# Mutating a nanobody against a LisH domain-containing protein

The target is a LisH domain-containing protein from Nitrososphaera, or possibly one domain of it: MEQDELIGGSSLRAGLSRSRDVLGDEVMQVIFRYLERSGFRFSSDTKYPVSRVSMAIRDVLGDYGTDIIMKNLIHEVDNT

The starting binder is a nanobody of 122 residues: QVQLVESGGALVQPGGSLRLSCAASGFTVSSANMRWYRQAPGKEREWVAGIYWIGGLTSYEDSVEGRFTISRDDARNTVYLQMNSLKPEDTAVYYCTKSKSPYLPPGGGEYWGQGTQVTVSS

Folding the sequences together gives this model.
Amino acid sequence: MEQDELIGGSSLRAGLSRSRDVLGDEVMQVIFRYLERSGFRFSSDTKYPVSRVSMAIRDVLGDYGTDIIMKNLIHEVDNT
Amino acid sequence: QVQLVESGGALVQPGGSLRLSCAASGFTVSSANMRWYRQAPGKEREWVAGIYWIGGLTSYEDSVEGRFTISRDDARNTVYLQMNSLKPEDTAVYYCTKSKSPYLPPGGGEYWGQGTQVTVSS
Repeated sequence: MEQDELIGGSSLRAGLSRSRDVLGDEVMQVIFRYLERSGFRFSSDTKYPVSRVSMAIRDVLGDYGTDIIMKNLIHEVDNT
Repeated sequence: QVQLVESGGALVQPGGSLRLSCAASGFTVSSANMRWYRQAPGKEREWVAGIYWIGGLTSYEDSVEGRFTISRDDARNTVYLQMNSLKPEDTAVYYCTKSKSPYLPPGGGEYWGQGTQVTVSS
């Protein structure tokens, strides 16, 4: 998958939320709040490069955790 | 080398307030992921609140959000838990922790303090 593909803000929320059972409520709170502070909005009228999302998530989860999450996000990428 | 010393636990009446302190040495609290856990008699330890190096973000378990506030004082290298509107179900030993990893989730283990007893009773 190209790193410059786009994901919508609502799809980003949905994809992240599917990882809740793996990550737990604490980590989910931190990820969502960090992304918001980093300029991400989770509305249907926003789109972001997948590479930008990956970089922000890596700040929180490191390389291994990011690889797990991005597999869930790839199912949400850019058919909308 | 990492040390965490909790203090401030006491016996208080329902509705009261306490501030717990966690004095840290061997690392800088602003560069770490720090948490409070608690353990009531006969129960598993449960996460209460966290303060994280990234962005100074905070997070709370649902039953304490709005009543408890985690904070830190970088000059004193200390983490605090301000507990307001205390209830009997808040009775527990409270532990301060430092994550061994700068990343979440806290899968690499944690350093634990000795704990401080909070008792909320008439």

The site is mostly helical and spans two stretches of the target. Asp25 to Arg37 mixes charged and polar side chains with Val27, Val30 and Tyr34, while Arg58 to Gly62 includes the hydrophobic pair Val60 and Leu61. Residues are numbered sequentially along each chain, without an antibody numbering scheme. All structures and binding effects here are computed rather than measured.

## Step 1: Alanine in place of Tyr52, asparagine in place of Tyr103

The binder's Tyr52, in CDR2, hydrogen-bonds to target Glu26 and lies against Glu26 and Val30. Its Tyr103, in CDR3, covers target Val60, Leu61 and Gly62. With both replaced, the binder is predicted to bind far worse, and the starting design stays. No reliable pose emerges, and this step cannot divide the blame between the mutations.

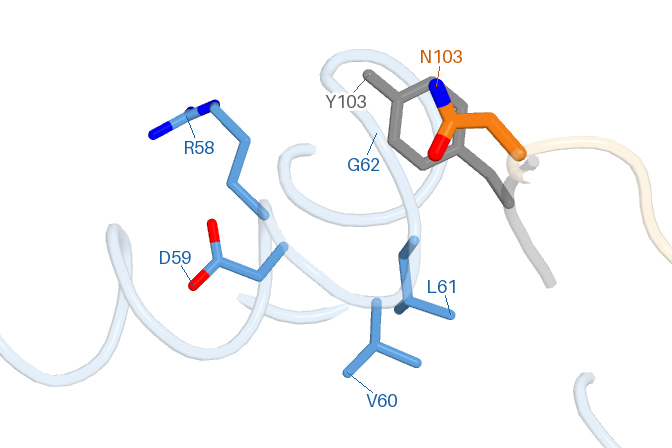
Asparagine in place of Tyr103, overlaid on the earlier pose near target Arg58 to Gly62, with the old side chain gray, the new one orange and target residues blue. Only one of the repeated predictions is pictured each time, with dashes for its possible hydrogen bonds; the description keeps to bonds found in a majority of the models.

## Step 2: Alanine in place of Ser59

The binder's Ser59, in CDR2, rests against target Gln29. With alanine, predicted affinity improves, and this variant becomes the best design so far. Alanine keeps the same contact. Serine's hydroxyl has no modelled hydrogen bond to the target, so removing it may spare the cost of burying a polar group.

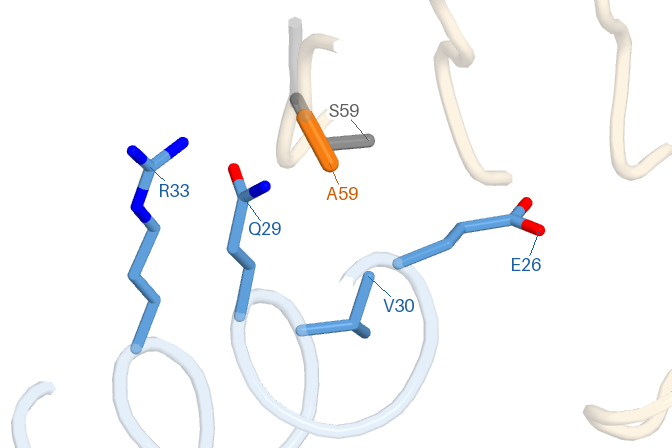
Alanine in place of Ser59, with target Glu26, Gln29, Val30 and Arg33.

## Step 3: Leucine in place of Tyr52

The binder's Tyr52 touches target Val30 and hydrogen-bonds to Glu26. In the model, leucine seems to hurt binding badly, so tyrosine stays. Leucine still reaches target Val30 but loses Glu26 altogether, suggesting that hydrophobic contact alone cannot replace a long ring tipped with a hydroxyl.

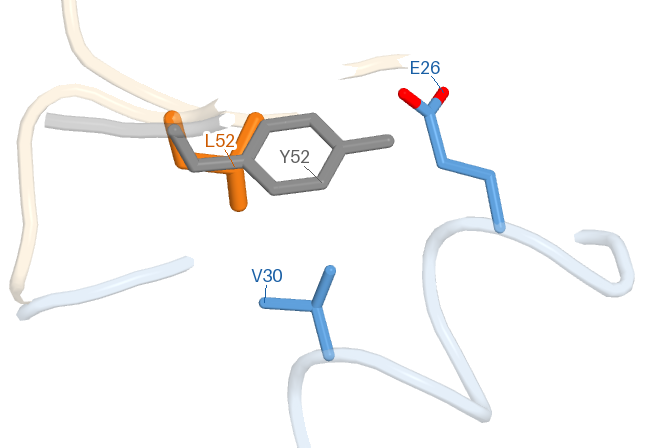
Leucine in place of Tyr52, with target Glu26 and Val30.

## Step 4: Alanine in place of Tyr103

The binder's Tyr103 lies across target Val60, Leu61 and Gly62, where a helix gives way to a loop. With alanine, computed association is disfavored relative to the best design so far, and the mutation is dropped. The methyl group only grazes those residues, probably leaving bare a surface that the ring covers.

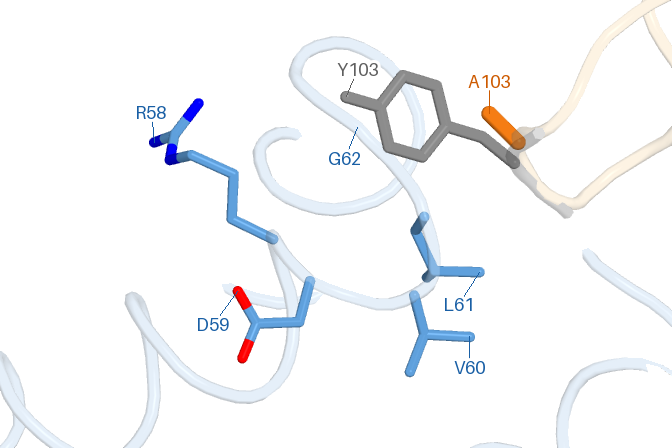
Alanine in place of Tyr103, with target Arg58 to Gly62.

## Step 5: Valine in place of Leu57

The binder's Leu57, in CDR2, sits against target Arg33, Tyr34 and Arg37. The valine variant is expected to bind about the same, so leucine stays. Valine trades target Tyr34 for Val30, while binder Ile54 shifts from target Asp59 to Val60. These exchanges may roughly cancel.

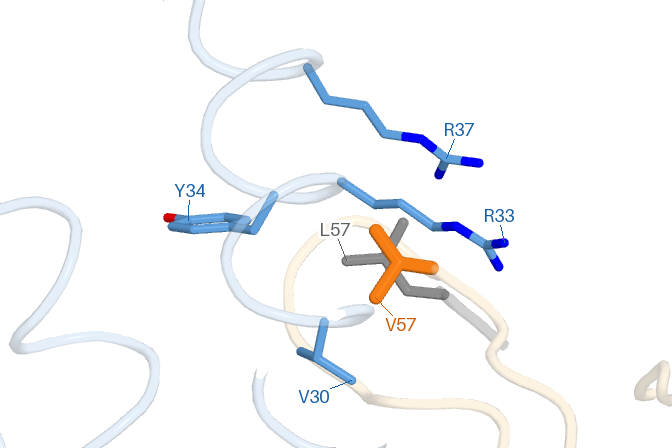
Valine in place of Leu57, with target Val30, Arg33, Tyr34 and Arg37.

## Step 6: Lysine in place of Arg35

The binder's Arg35, in CDR1, forms a salt bridge with target Glu26. Lysine is computed to be neutral for binding and is not adopted. It preserves the bridge, although binder Tyr103 loses touch with target Val60. Either positive side chain appears able to serve here.

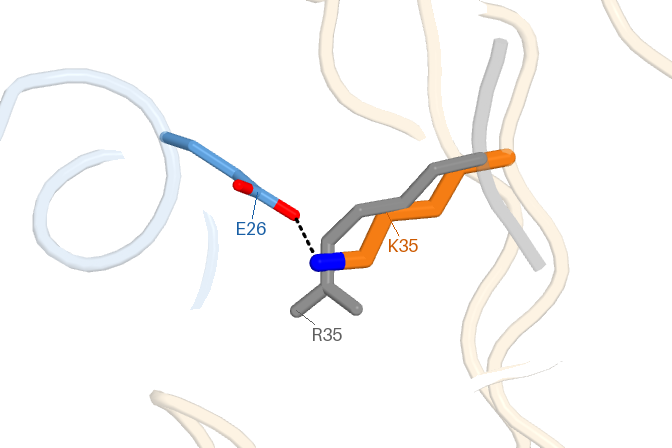
Lysine in place of Arg35, with target Glu26.

## Step 7: Isoleucine in place of Leu57

The binder's Leu57 contacts target Arg33, Tyr34 and Arg37. With its isomer in place, the binder is predicted to bind much as before, and leucine remains. Isoleucine keeps those neighbors and adds target Val30, a reminder that an extra contact need not bring a gain.

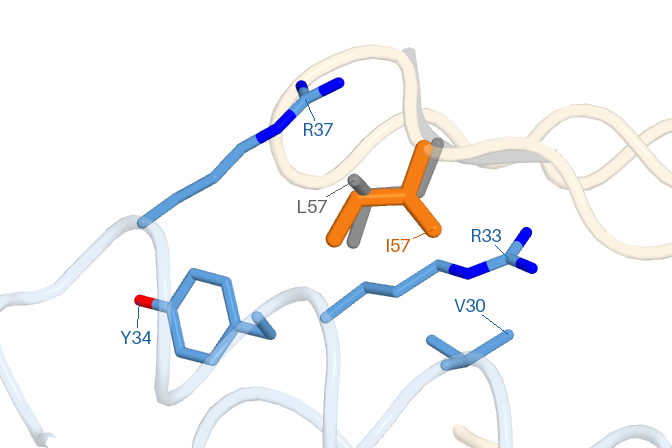
Isoleucine in place of Leu57, with target Val30, Arg33, Tyr34 and Arg37.

## Step 8: Glutamate in place of Leu57

This mutation puts a negative charge where binder Leu57 meets target Arg33, Tyr34 and Arg37. Predicted affinity falls sharply versus the best design so far, which stands. The variant cannot be placed on the target with confidence. Despite the nearby positive charges, this position probably needs a nonpolar group against the tyrosine ring and the arginines' hydrocarbon stems.

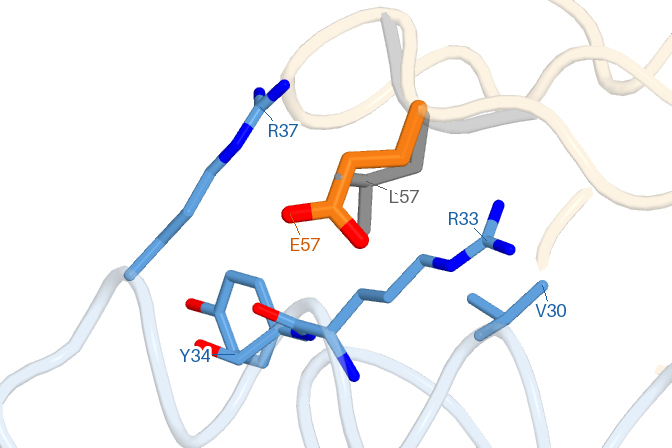
Glutamate in place of Leu57, overlaid on the earlier pose, with target Val30, Arg33, Tyr34 and Arg37.

## Step 9: Tryptophan in place of Leu104

The binder's Leu104, in CDR3, nestles among target Val27, Val30 and Val60, and its backbone hydrogen-bonds to that of Val60. Tryptophan seems to hurt modelled binding and is discarded. It touches target Val27 and Leu61 but loses Val30, Val60 and the hydrogen bond, probably because it is too bulky. New contacts from binder Ile54 to target Val60 and from binder Pro105 to target Tyr64 do not compensate.

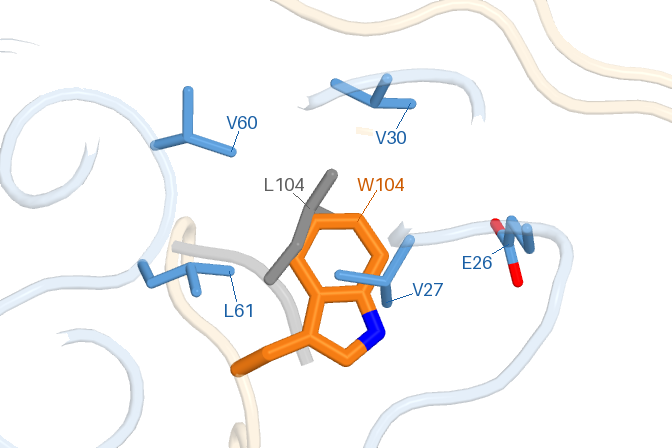
Tryptophan in place of Leu104, with target Glu26, Val27, Val30, Val60 and Leu61.

## Step 10: Methionine in place of Ala59

The binder's Ala59, carried from step 2, touches target Gln29. With methionine, computed association is strongly disfavored, so alanine is kept. There is no dependable pose to inspect, but a long side chain may simply not fit where the two proteins approach closely.

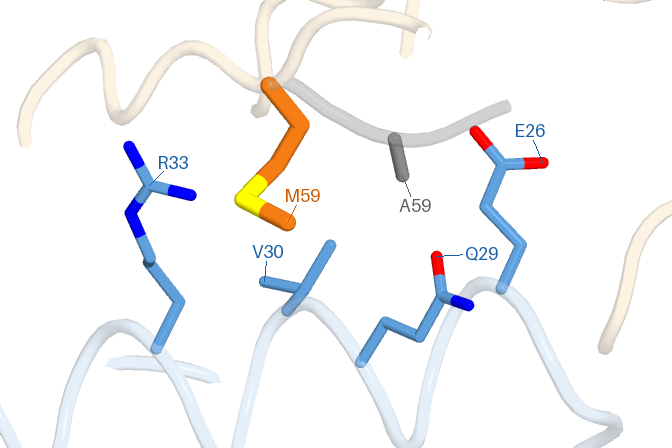
Methionine in place of Ala59, with target Glu26, Gln29, Val30 and Arg33.

## Step 11: Lysine in place of Arg35, methionine in place of Leu104

The binder's Arg35 pairs with target Glu26, and its Leu104 meets target Val27, Val30 and Val60. The double variant is expected to bind about the same, and neither mutation is carried forward. Lysine holds the salt bridge. Methionine retains the valine contacts and backbone hydrogen bond and also reaches target Glu26, so its flexible chain apparently fits where tryptophan's rigid rings do not.

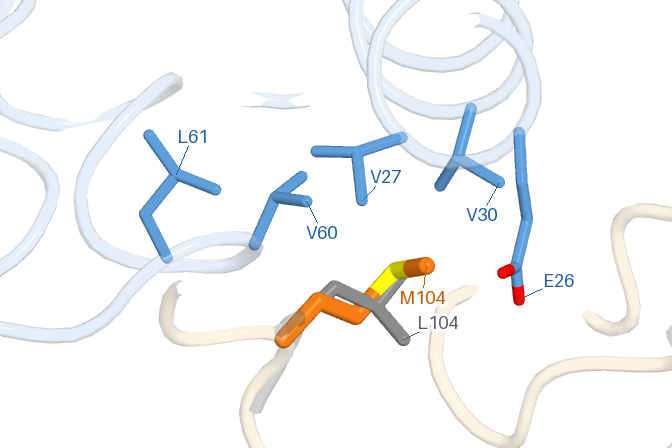
Methionine in place of Leu104, with target Glu26, Val27, Val30, Val60 and Leu61.

## Step 12: Arginine in place of Trp53, valine in place of Leu57

In the binder's CDR2, Trp53 has no lasting contact with the target, while Leu57 meets target Arg33, Tyr34 and Arg37. The pair of mutations is predicted to stabilize binding, giving a new best design so far.

Arg53 hydrogen-bonds to the backbone of target Asp59. Val57 keeps leucine's neighbors and adds target Val30, and binder Ile54 gains target Val60. Since valine alone is neutral in step 5, the arginine probably supplies the gain, though it may depend on the valine being present.

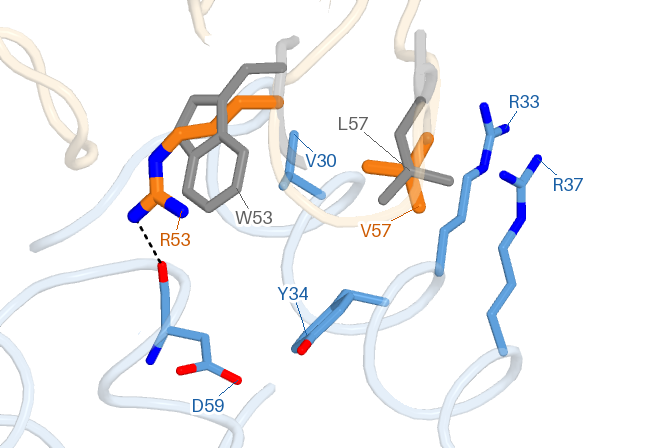
Arginine in place of Trp53 and valine in place of Leu57, with target Val30, Arg33, Tyr34, Arg37 and Asp59.

## Step 13: Aspartate in place of Tyr103

The binder's Tyr103 now rests on target Leu61 and Gly62. With aspartate in place, the binder is predicted to bind worse, and tyrosine stays. Aspartate touches the same residues, but a small charged group is probably a poor partner for this largely nonpolar patch.

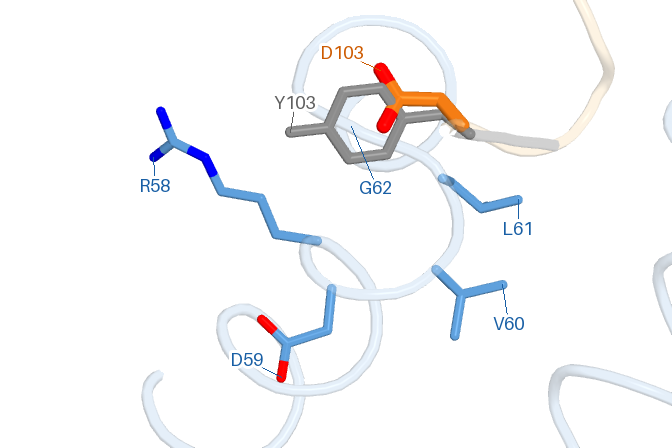
Aspartate in place of Tyr103, with target Arg58 to Gly62.

## Step 14: Threonine in place of Tyr52

The binder's Tyr52 still hydrogen-bonds to target Glu26 and leans on Val30. With threonine, predicted affinity is greatly diminished, and the mutation is rejected. No trustworthy pose results. Threonine has a hydroxyl but is presumably too short to deliver it, which together with step 3 suggests that reach and hydrogen bonding both matter.

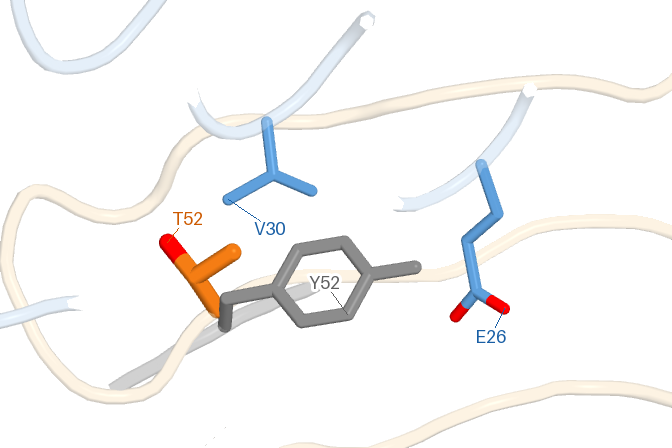
Threonine in place of Tyr52, overlaid on the earlier pose, with target Glu26 and Val30.

## Step 15: Histidine in place of Tyr103

Here another aromatic residue replaces binder Tyr103, which contacts target Leu61 and Gly62. Histidine seems to weaken modelled binding and is not kept. It touches both residues and target Val60 too, so the contacts do not explain the loss. Its smaller, more polar ring may cover the patch less well.

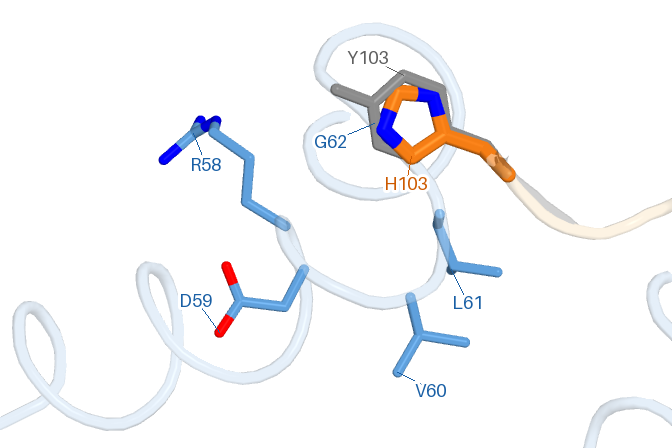
Histidine in place of Tyr103, with target Arg58 to Gly62.

## Step 16: Aspartate in place of Gly55

The binder's Gly55, in CDR2, hydrogen-bonds through its backbone to target Arg37. With aspartate, computed association is heavily disfavored relative to the best design so far, so glycine remains. The binder adopts a different pose, with Asp55 forming a salt bridge to target Arg33. The original arrangement may require glycine's small size or unusual backbone freedom.

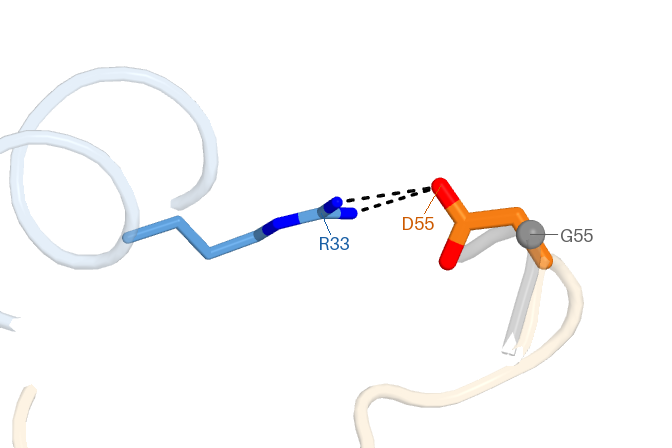
Aspartate in place of Gly55, with the earlier binder overlaid on the new pose beside target Arg33.

## Step 17: Valine in place of Ile54

The binder's Ile54, in CDR2, lies against target Tyr34, Asp59 and Val60. The valine variant is expected to bind better and becomes the best design so far. Its partners are unchanged, so they offer no explanation. Being one carbon smaller may let valine settle into the same space with less strain.

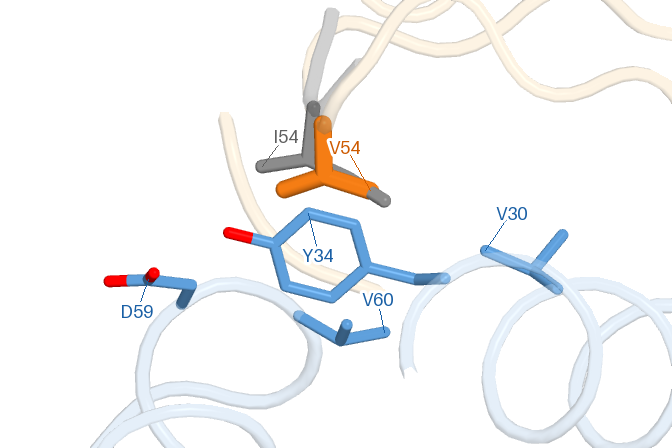
Valine in place of Ile54, with target Val30, Tyr34, Asp59 and Val60.

## Step 18: Aspartate in place of Gly55, beside Val54

The binder's Gly55, now next to valine, still makes its backbone hydrogen bond to target Arg37. Aspartate is predicted to be strongly destabilizing for binding and is dropped. Again the pose changes and Asp55 pairs with target Arg33, suggesting that a smaller neighbor does not relieve the need for glycine.

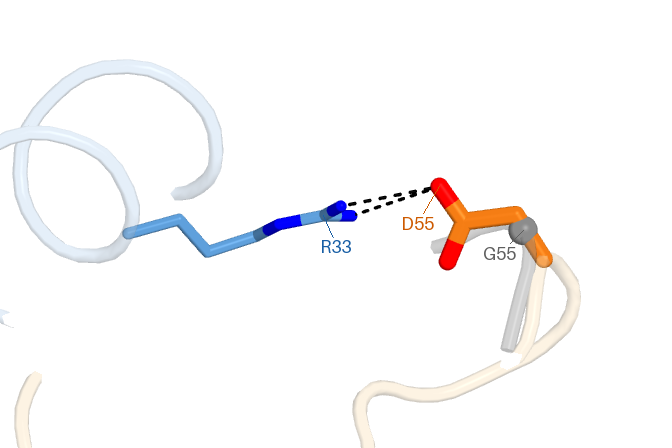
Aspartate in place of Gly55, with the earlier binder overlaid on the new pose beside target Arg33.

## The resulting design

The best design overall comes from step 17: QVQLVESGGALVQPGGSLRLSCAASGFTVSSANMRWYRQAPGKEREWVAGIYRVGGVTAYEDSVEGRFTISRDDARNTVYLQMNSLKPEDTAVYYCTKSKSPYLPPGGGEYWGQGTQVTVSS

It carries arginine in place of Trp53, valine in place of Ile54, valine in place of Leu57 and alanine in place of Ser59, all in CDR2. It is predicted to bind far better than the starting design, and its interface is modelled with confidence.

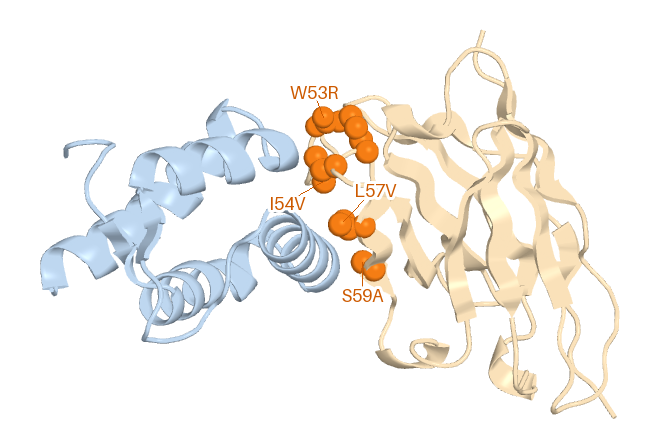
The whole final complex, with the target pale blue, the binder pale orange and the side chains that differ from the start as orange spheres.

## What this target wants from a binder

Around target Glu26, the predictions favor tyrosine at binder position 52 and accept either arginine or lysine at 35. Across the target's hydrophobic surface, they favor tyrosine at binder position 103, leucine or methionine at 104, valine over isoleucine at 54, and a branched nonpolar residue at 57. Arginine at 53, tested alongside Val57, adds a hydrogen bond to the target's backbone. Small residues suit the binder at 55, with glycine, and at 59, with alanine.

Several untested binder positions also support the modelled interface. Trp47 touches target Glu26, the backbones of Thr58 and Tyr60 hydrogen-bond to target Arg33 and Gln29 respectively, and Glu65 forms a salt bridge with target Arg33.

The predictions disfavor smaller replacements for binder Tyr52 or Tyr103, and bulk such as methionine at 59 or tryptophan at 104. They also disfavor acidic residues at 55 and 57, even with the target's arginines close by: at these positions, fit appears to count for more than opposite charge.